A minibinder against an archaeal thymidylate kinase

The binder covers a largely helical surface of the target, a probable thymidylate kinase from Archaea. Aliphatic and aromatic side chains make up much of this patch, with charged and polar groups among them. The binder has 63 residues in three helices, each of which meets the target.

Target sequence: MKKGKFIVIEGTDGSGKNTQKELLVKRFKKWGFPVEGISFPRYGTPTGDIIGDIYLGKTNRTSLGNWFGDADKVNPQIASLYFAADRVAHREKMLNLLDDGVNIISDRYVESNMGHQGGKIKNYEERRNFIDFLVDLEYNLLELPKPDSVVFLYLPYQIALKAVTNRGNSIDGHENESHMKNAEQSYLELSDRFNWEKIICCFGMQIRSKKEIHDEVWNSIKDIL

Starting binder sequence: MRSEEEELAEKMKEVLRALIASEGVPERVKDLLRLWLEYLETGDPEDFLRQLRDAVEAARRRR

All structures and outcomes here are computed predictions, not laboratory measurements. Each candidate is made from the best design so far, called the baseline, and compared with it.

Candidate 1. The mutation is arginine 53 to glutamine, in binder helix 3, where the arginine grazes target Gln77. The complex is predicted to form about as readily as before. The glutamine brushes target Phe133 instead, and binder Leu49 loses its contact with target Asn75. Neither side chain appears to contribute much, and the baseline stays.

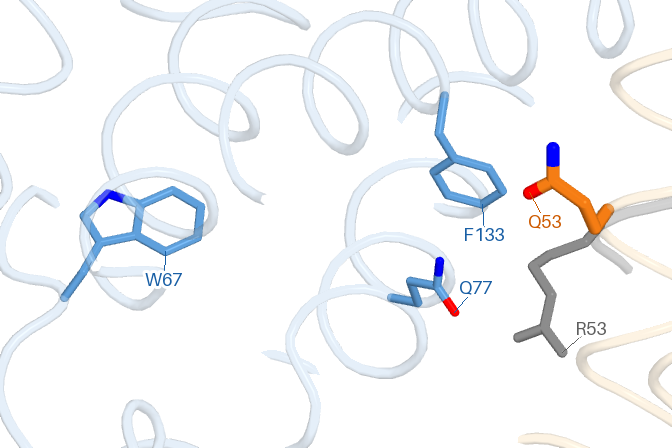
Arginine 53 to glutamine beside target Trp67, Gln77 and Phe133, with the old side chain in gray, the new one in orange and target residues in blue. In every panel, a dashed line is a polar contact in that particular model; a bond that most other predictions lack is treated as absent in the text.

Candidate 2. Binder Leu52, in helix 3, rests against target Leu81 and Phe133. Changing leucine 52 to glutamate seems to diminish predicted affinity sharply. The binder can no longer be placed reliably, so there are no new contacts to read. The likely cause is the cost of burying a carboxylate between nonpolar side chains. Leu52 is retained.

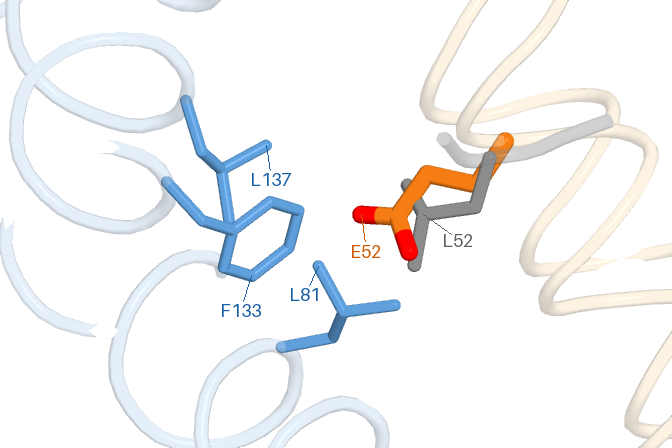
Leucine 52 to glutamate, with target Leu81, Phe133 and Leu137.

Candidate 3. In helix 1, binder Lys11 lies against target Ile50 and forms a salt bridge with target Asp53. Under the lysine 11 to arginine variant, interaction is predicted to be favoured, and this becomes the baseline. Arg11 keeps both contacts, although it comes near the like charge of target Arg61. Its broad guanidinium group may pair better with the aspartate, but the contacts alone do not explain the gain.

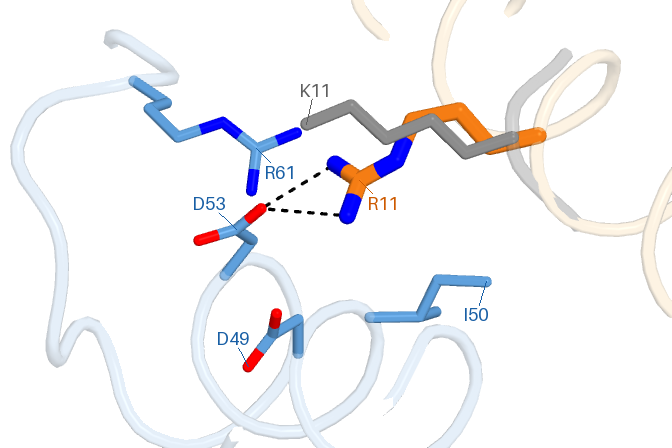
Lysine 11 to arginine, with target Asp49, Ile50, Asp53 and Arg61.

Candidate 4. Binder Phe48, in helix 3, sits against target Ile78 and Leu81. If the binder changes phenylalanine 48 to tyrosine, the complex is expected to form far less readily. No dependable bound arrangement emerges. Tyrosine adds only a hydroxyl, which suggests that this site lacks either room or a hydrogen-bond partner for it. The mutation is dropped.

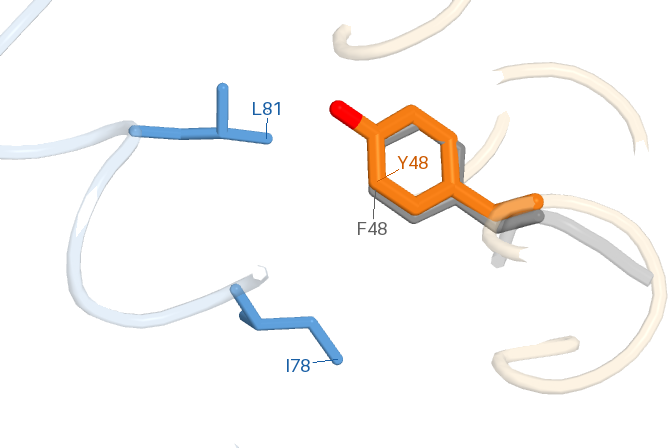
Phenylalanine 48 to tyrosine, with target Ile78 and Leu81.

Candidate 5. Binder Leu33, in helix 2, makes no consistent contact with the target. Changing leucine 33 to phenylalanine seems to enhance modelled affinity. The ring reaches target Val88, probably covering nonpolar surface that the smaller leucine leaves open. Phe33 joins Arg11 in the baseline.

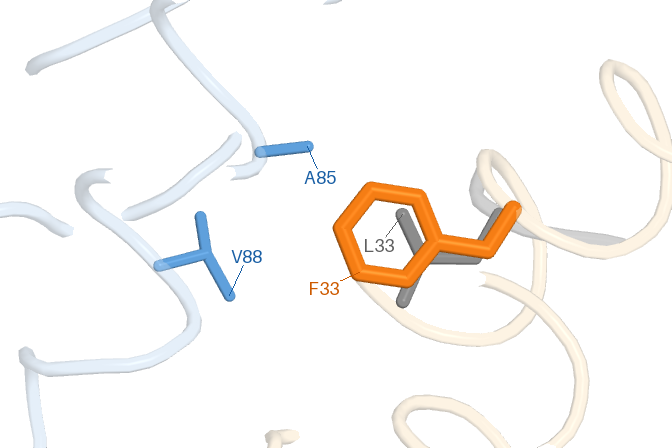
Leucine 33 to phenylalanine, with target Ala85 and Val88.

Candidate 6. The neighbouring binder residue, Leu32, leans on target Leu141. Under the leucine 32 to arginine variant, interaction is predicted to be strongly disfavoured. The binder's position becomes too uncertain to assign contacts. A charged group is probably poorly accommodated among the target's leucines here, and the baseline keeps Leu32.

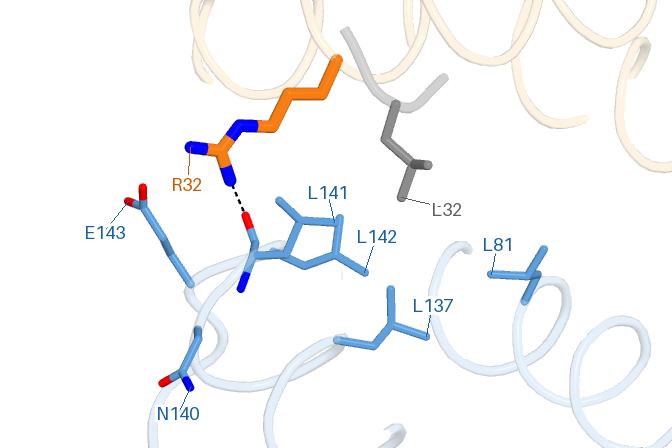
Leucine 32 to arginine, with target Leu81, Leu137, Asn140, Leu141, Leu142 and Glu143.

Candidate 7. Binder Ala55, in helix 3, only just reaches target Leu141. On changing alanine 55 to leucine, the complex is expected to form about as readily. The leucine makes the same marginal contact, while binder Arg53 loses a hydrogen bond that it makes to target Gln77 in the baseline. The added bulk apparently finds no pocket to fill and is not carried forward.

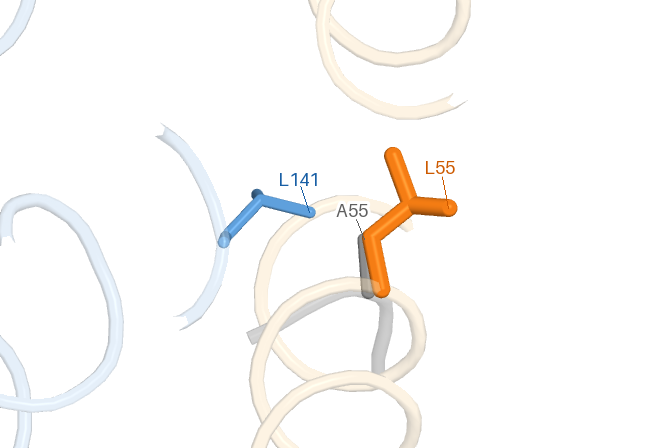
Alanine 55 to leucine, with target Leu141.

Candidate 8. Three mutations come together: glutamate 27 to proline in helix 2, proline 45 to glutamate in helix 3, and arginine 63 to glutamine at the binder's C terminus. Of the old residues, only Arg63 has a steady partner, target Asn140. The set seems to enhance predicted affinity, and all three enter the baseline. Pro27 has no steady target contact, Glu45 skims target Asn75 and Gln63 still lies on target Asn140, while binder Leu32 loosens from target Leu141. These contacts do not account for the gain. Altered helix starts or charge balance might, but no single mutation can be credited.

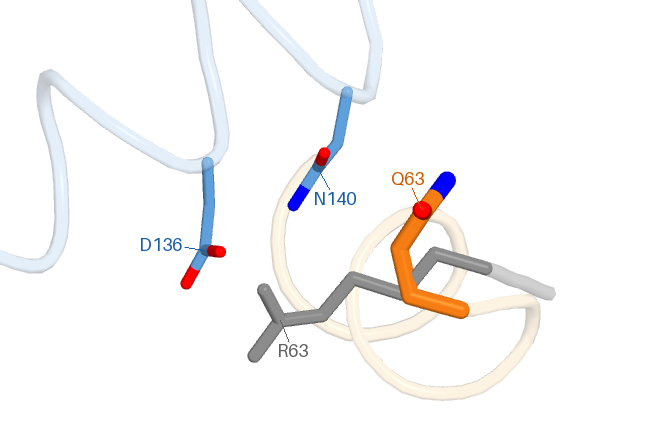
Arginine 63 to glutamine, with target Asp136 and Asn140.

Candidate 9. Binder Pro26, in the loop before helix 2, nestles against target Arg91 and Glu143. Under the proline 26 to glutamate variant, computed interaction is essentially unaffected. The glutamate only brushes target Arg91 and forms no salt bridge. The proline's packing thus appears dispensable, though the baseline keeps it.

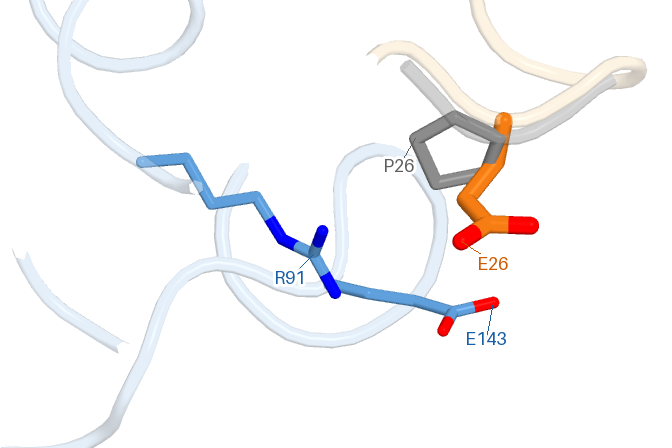
Proline 26 to glutamate, with target Arg91 and Glu143.

Candidate 10. Binder Leu40, in helix 2, has a glancing contact with target Tyr82. Changing leucine 40 to isoleucine seems to leave predicted affinity intact. The isoleucine has no persistent target contact, consistent with a peripheral position that has little to lose. The baseline is unchanged.

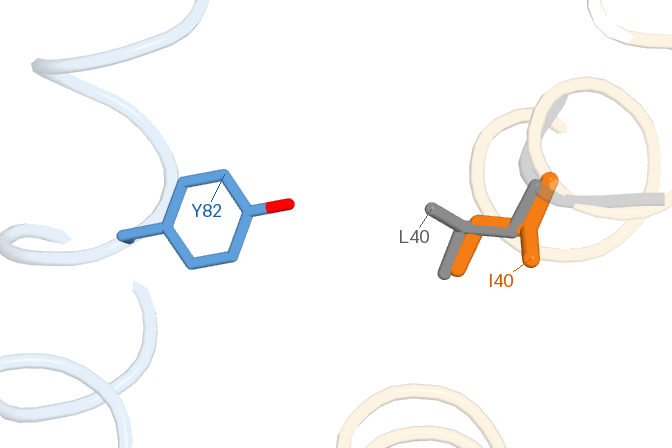
Leucine 40 to isoleucine, with target Tyr82.

Candidate 11. In helix 1, binder Val15 covers target Pro46 and Thr47. If the binder changes valine 15 to serine, the complex is predicted to form about as readily. The serine lightly touches both residues and target Ile50. This spot may be exposed enough to water to accept a small polar group. Val15 remains in the baseline.

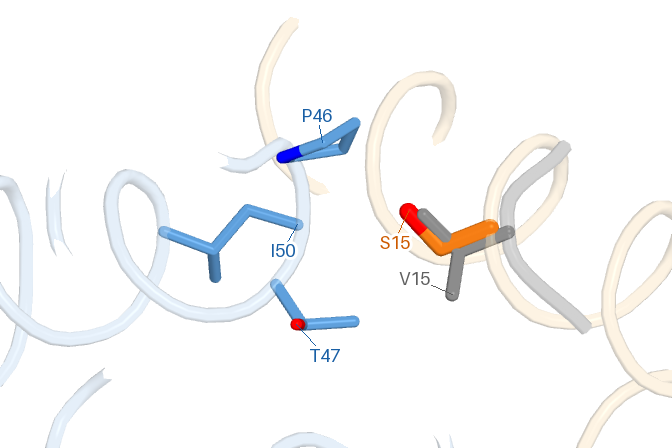
Valine 15 to serine, with target Pro46, Thr47 and Ile50.

Candidate 12. This candidate combines arginine 28 to glutamate in helix 2 with alanine 59 to proline and arginine 60 to lysine in helix 3. Binder Arg28 grazes target Leu141 and Glu143, binder Ala59 sits on target Asn140 and Leu141, and binder Arg60 lies against target Asp136 in a salt bridge. Under this variant, interaction is predicted to be disfavoured. Glu28 lies near the like charge of target Glu143, and neither Pro59 nor Lys60 holds a target contact. Binder Val15 and Gln63 also lose their packing against target Thr47 and Asn140, respectively. Charge repulsion, a proline-distorted helix and the missing salt bridge could each contribute, and their effects cannot be separated. None of the three is kept.

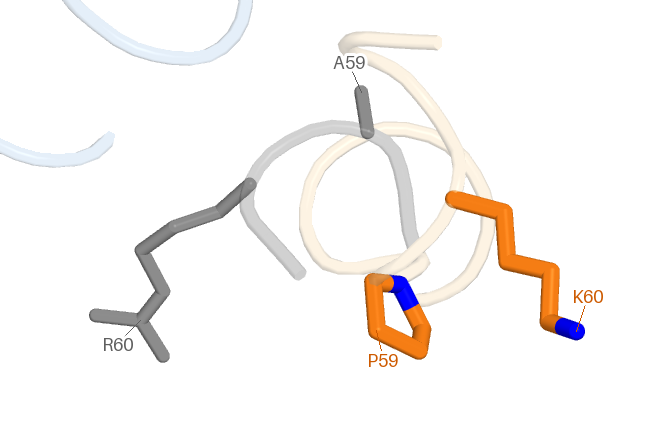
Arginine 60 to lysine and alanine 59 to proline, with the old binder laid onto the new pose and no target residue near enough to draw.

Candidate 13. Binder Val29, in helix 2, contacts target Leu142. Changing valine 29 to alanine seems to leave modelled affinity intact. The alanine still reaches that leucine, and binder Leu32 settles back onto target Leu141, which may offset the lost bulk. The baseline stays.

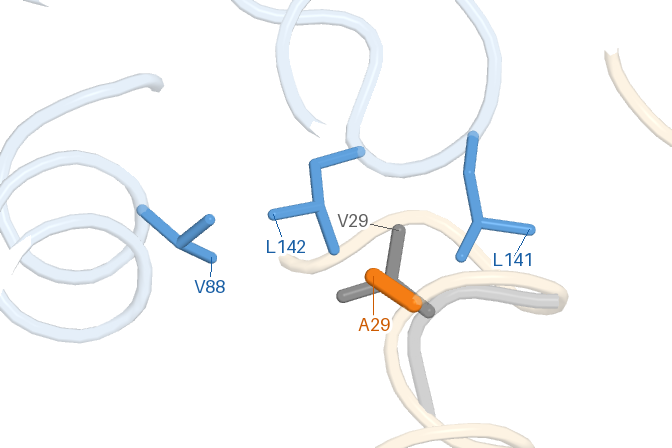
Valine 29 to alanine, with target Val88, Leu141 and Leu142.

Candidate 14. Binder Val56, in helix 3, fits against target Phe133, Asp136 and Leu137. Under the valine 56 to glutamate variant, interaction is expected to be disfavoured. The glutamate still meets the first two and hydrogen bonds to the backbone of target Leu137, but its charge sits close to that of target Asp136. Packing shifts elsewhere too: binder Leu32 gains target Leu141 and Leu142, and binder Ala55 gains target Leu141, while binder Val15, Leu49 and Leu52 lose target Thr47, Asn75 and Leu81, respectively. Repulsion and partial burial of the acid probably outweigh the new contacts. Val56 is retained.

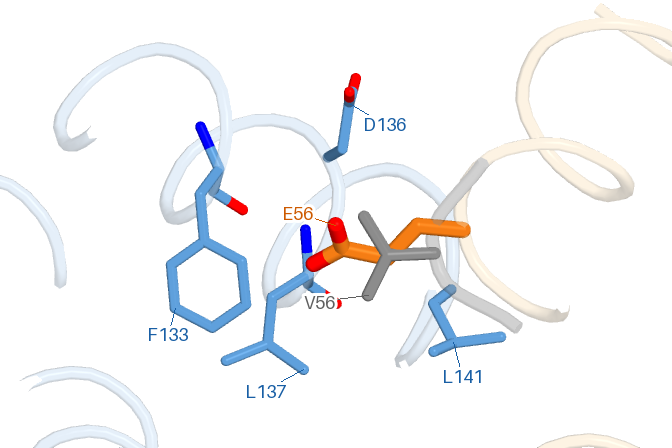
Valine 56 to glutamate, with target Phe133, Asp136, Leu137 and Leu141.

Candidate 15. Binder Trp36, in helix 2, spans target Leu81, Tyr82 and Ala85. On changing tryptophan 36 to leucine, the complex is predicted to form far less readily. The leucine holds only target Tyr82. Binder Val15 and Leu32 pick up target Ile50 and Leu141, respectively, and binder Arg53 loses its hydrogen bond to target Gln77. Leucine is probably too small to replace the broad indole ring, so Trp36 stays.

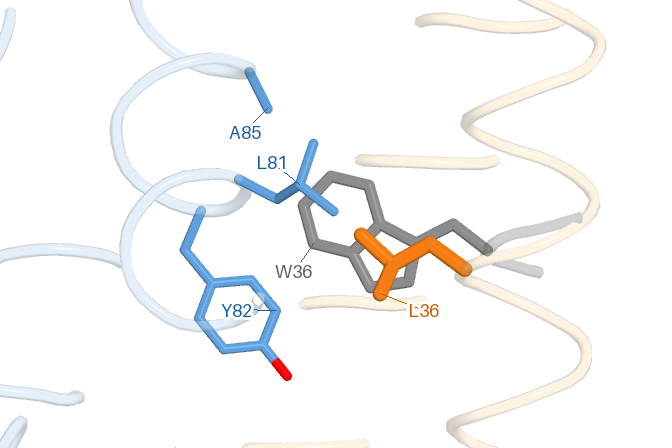
Tryptophan 36 to leucine, with target Leu81, Tyr82 and Ala85.

Candidate 16. In the baseline, binder Leu32 in helix 2 makes only light contact with target Leu81, Leu137, Leu141 and Leu142. Changing leucine 32 to phenylalanine seems to leave predicted affinity about the same. The ring presses on target Leu81, Leu141 and Leu142. Binder Phe33 and Ala55 gain packing against target Leu142 and Leu141, respectively, while binder Arg53 loses its hydrogen bond to target Gln77. Taken with the arginine variant, this suggests that nonpolar character matters more here than exact size. The mutation is not adopted.

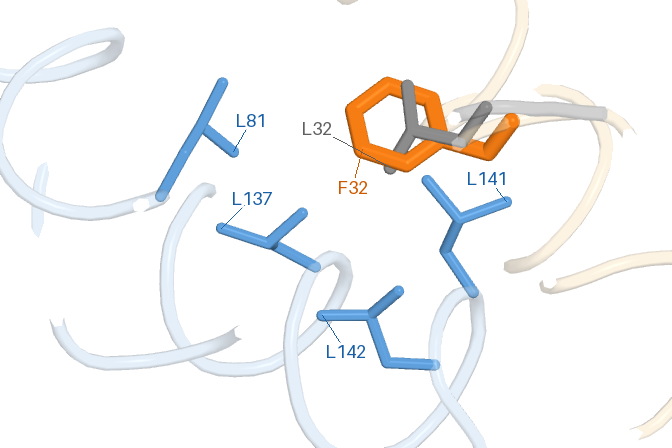
Leucine 32 to phenylalanine, with target Leu81, Leu137, Leu141 and Leu142.

The best design overall is candidate 8, which carries lysine 11 to arginine, glutamate 27 to proline, leucine 33 to phenylalanine, proline 45 to glutamate and arginine 63 to glutamine. It is predicted to be far better than the starting binder, and its interface is modelled with confidence.

Final binder sequence: MRSEEEELAERMKEVLRALIASEGVPPRVKDLFRLWLEYLETGDEEDFLRQLRDAVEAARRRQ

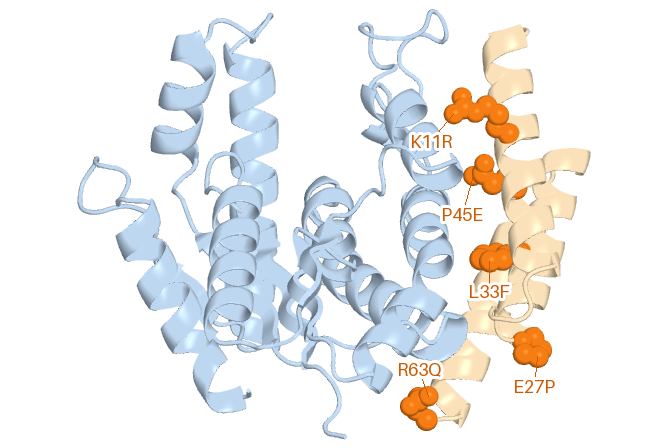
The whole final complex, with the target in pale blue, the binder in pale orange and the side chains that differ from the start as orange spheres.

Against this target, the predictions favour a nonpolar core on binder helices 2 and 3. It calls for a broad aromatic at binder position 36 over target Leu81, Tyr82 and Ala85, and phenylalanine at 48 against target Ile78 and Leu81. Leucine at 52 and valine at 56 suit the surface around target Phe133, and either leucine or phenylalanine at 32 suits the leucines around target Leu141. Two substitutions improve the prediction on their own: phenylalanine at 33, reaching target Val88, and arginine at 11, pairing with target Asp53.

Binder Pro27, Glu45 and Gln63 are supported only as a set, as is keeping binder Arg28, Ala59 and Arg60, the last bridging to target Asp136. Binder positions 15, 26, 29, 40, 53 and 55 each tolerate the one alternative tried, without gain. The predictions argue against arginine at 32, glutamate at 52 or 56, a hydroxyl on the ring at 48 and shrinking 36 to leucine. They favour keeping this core nonpolar and well filled, with charged groups placed where the target offers an opposite charge.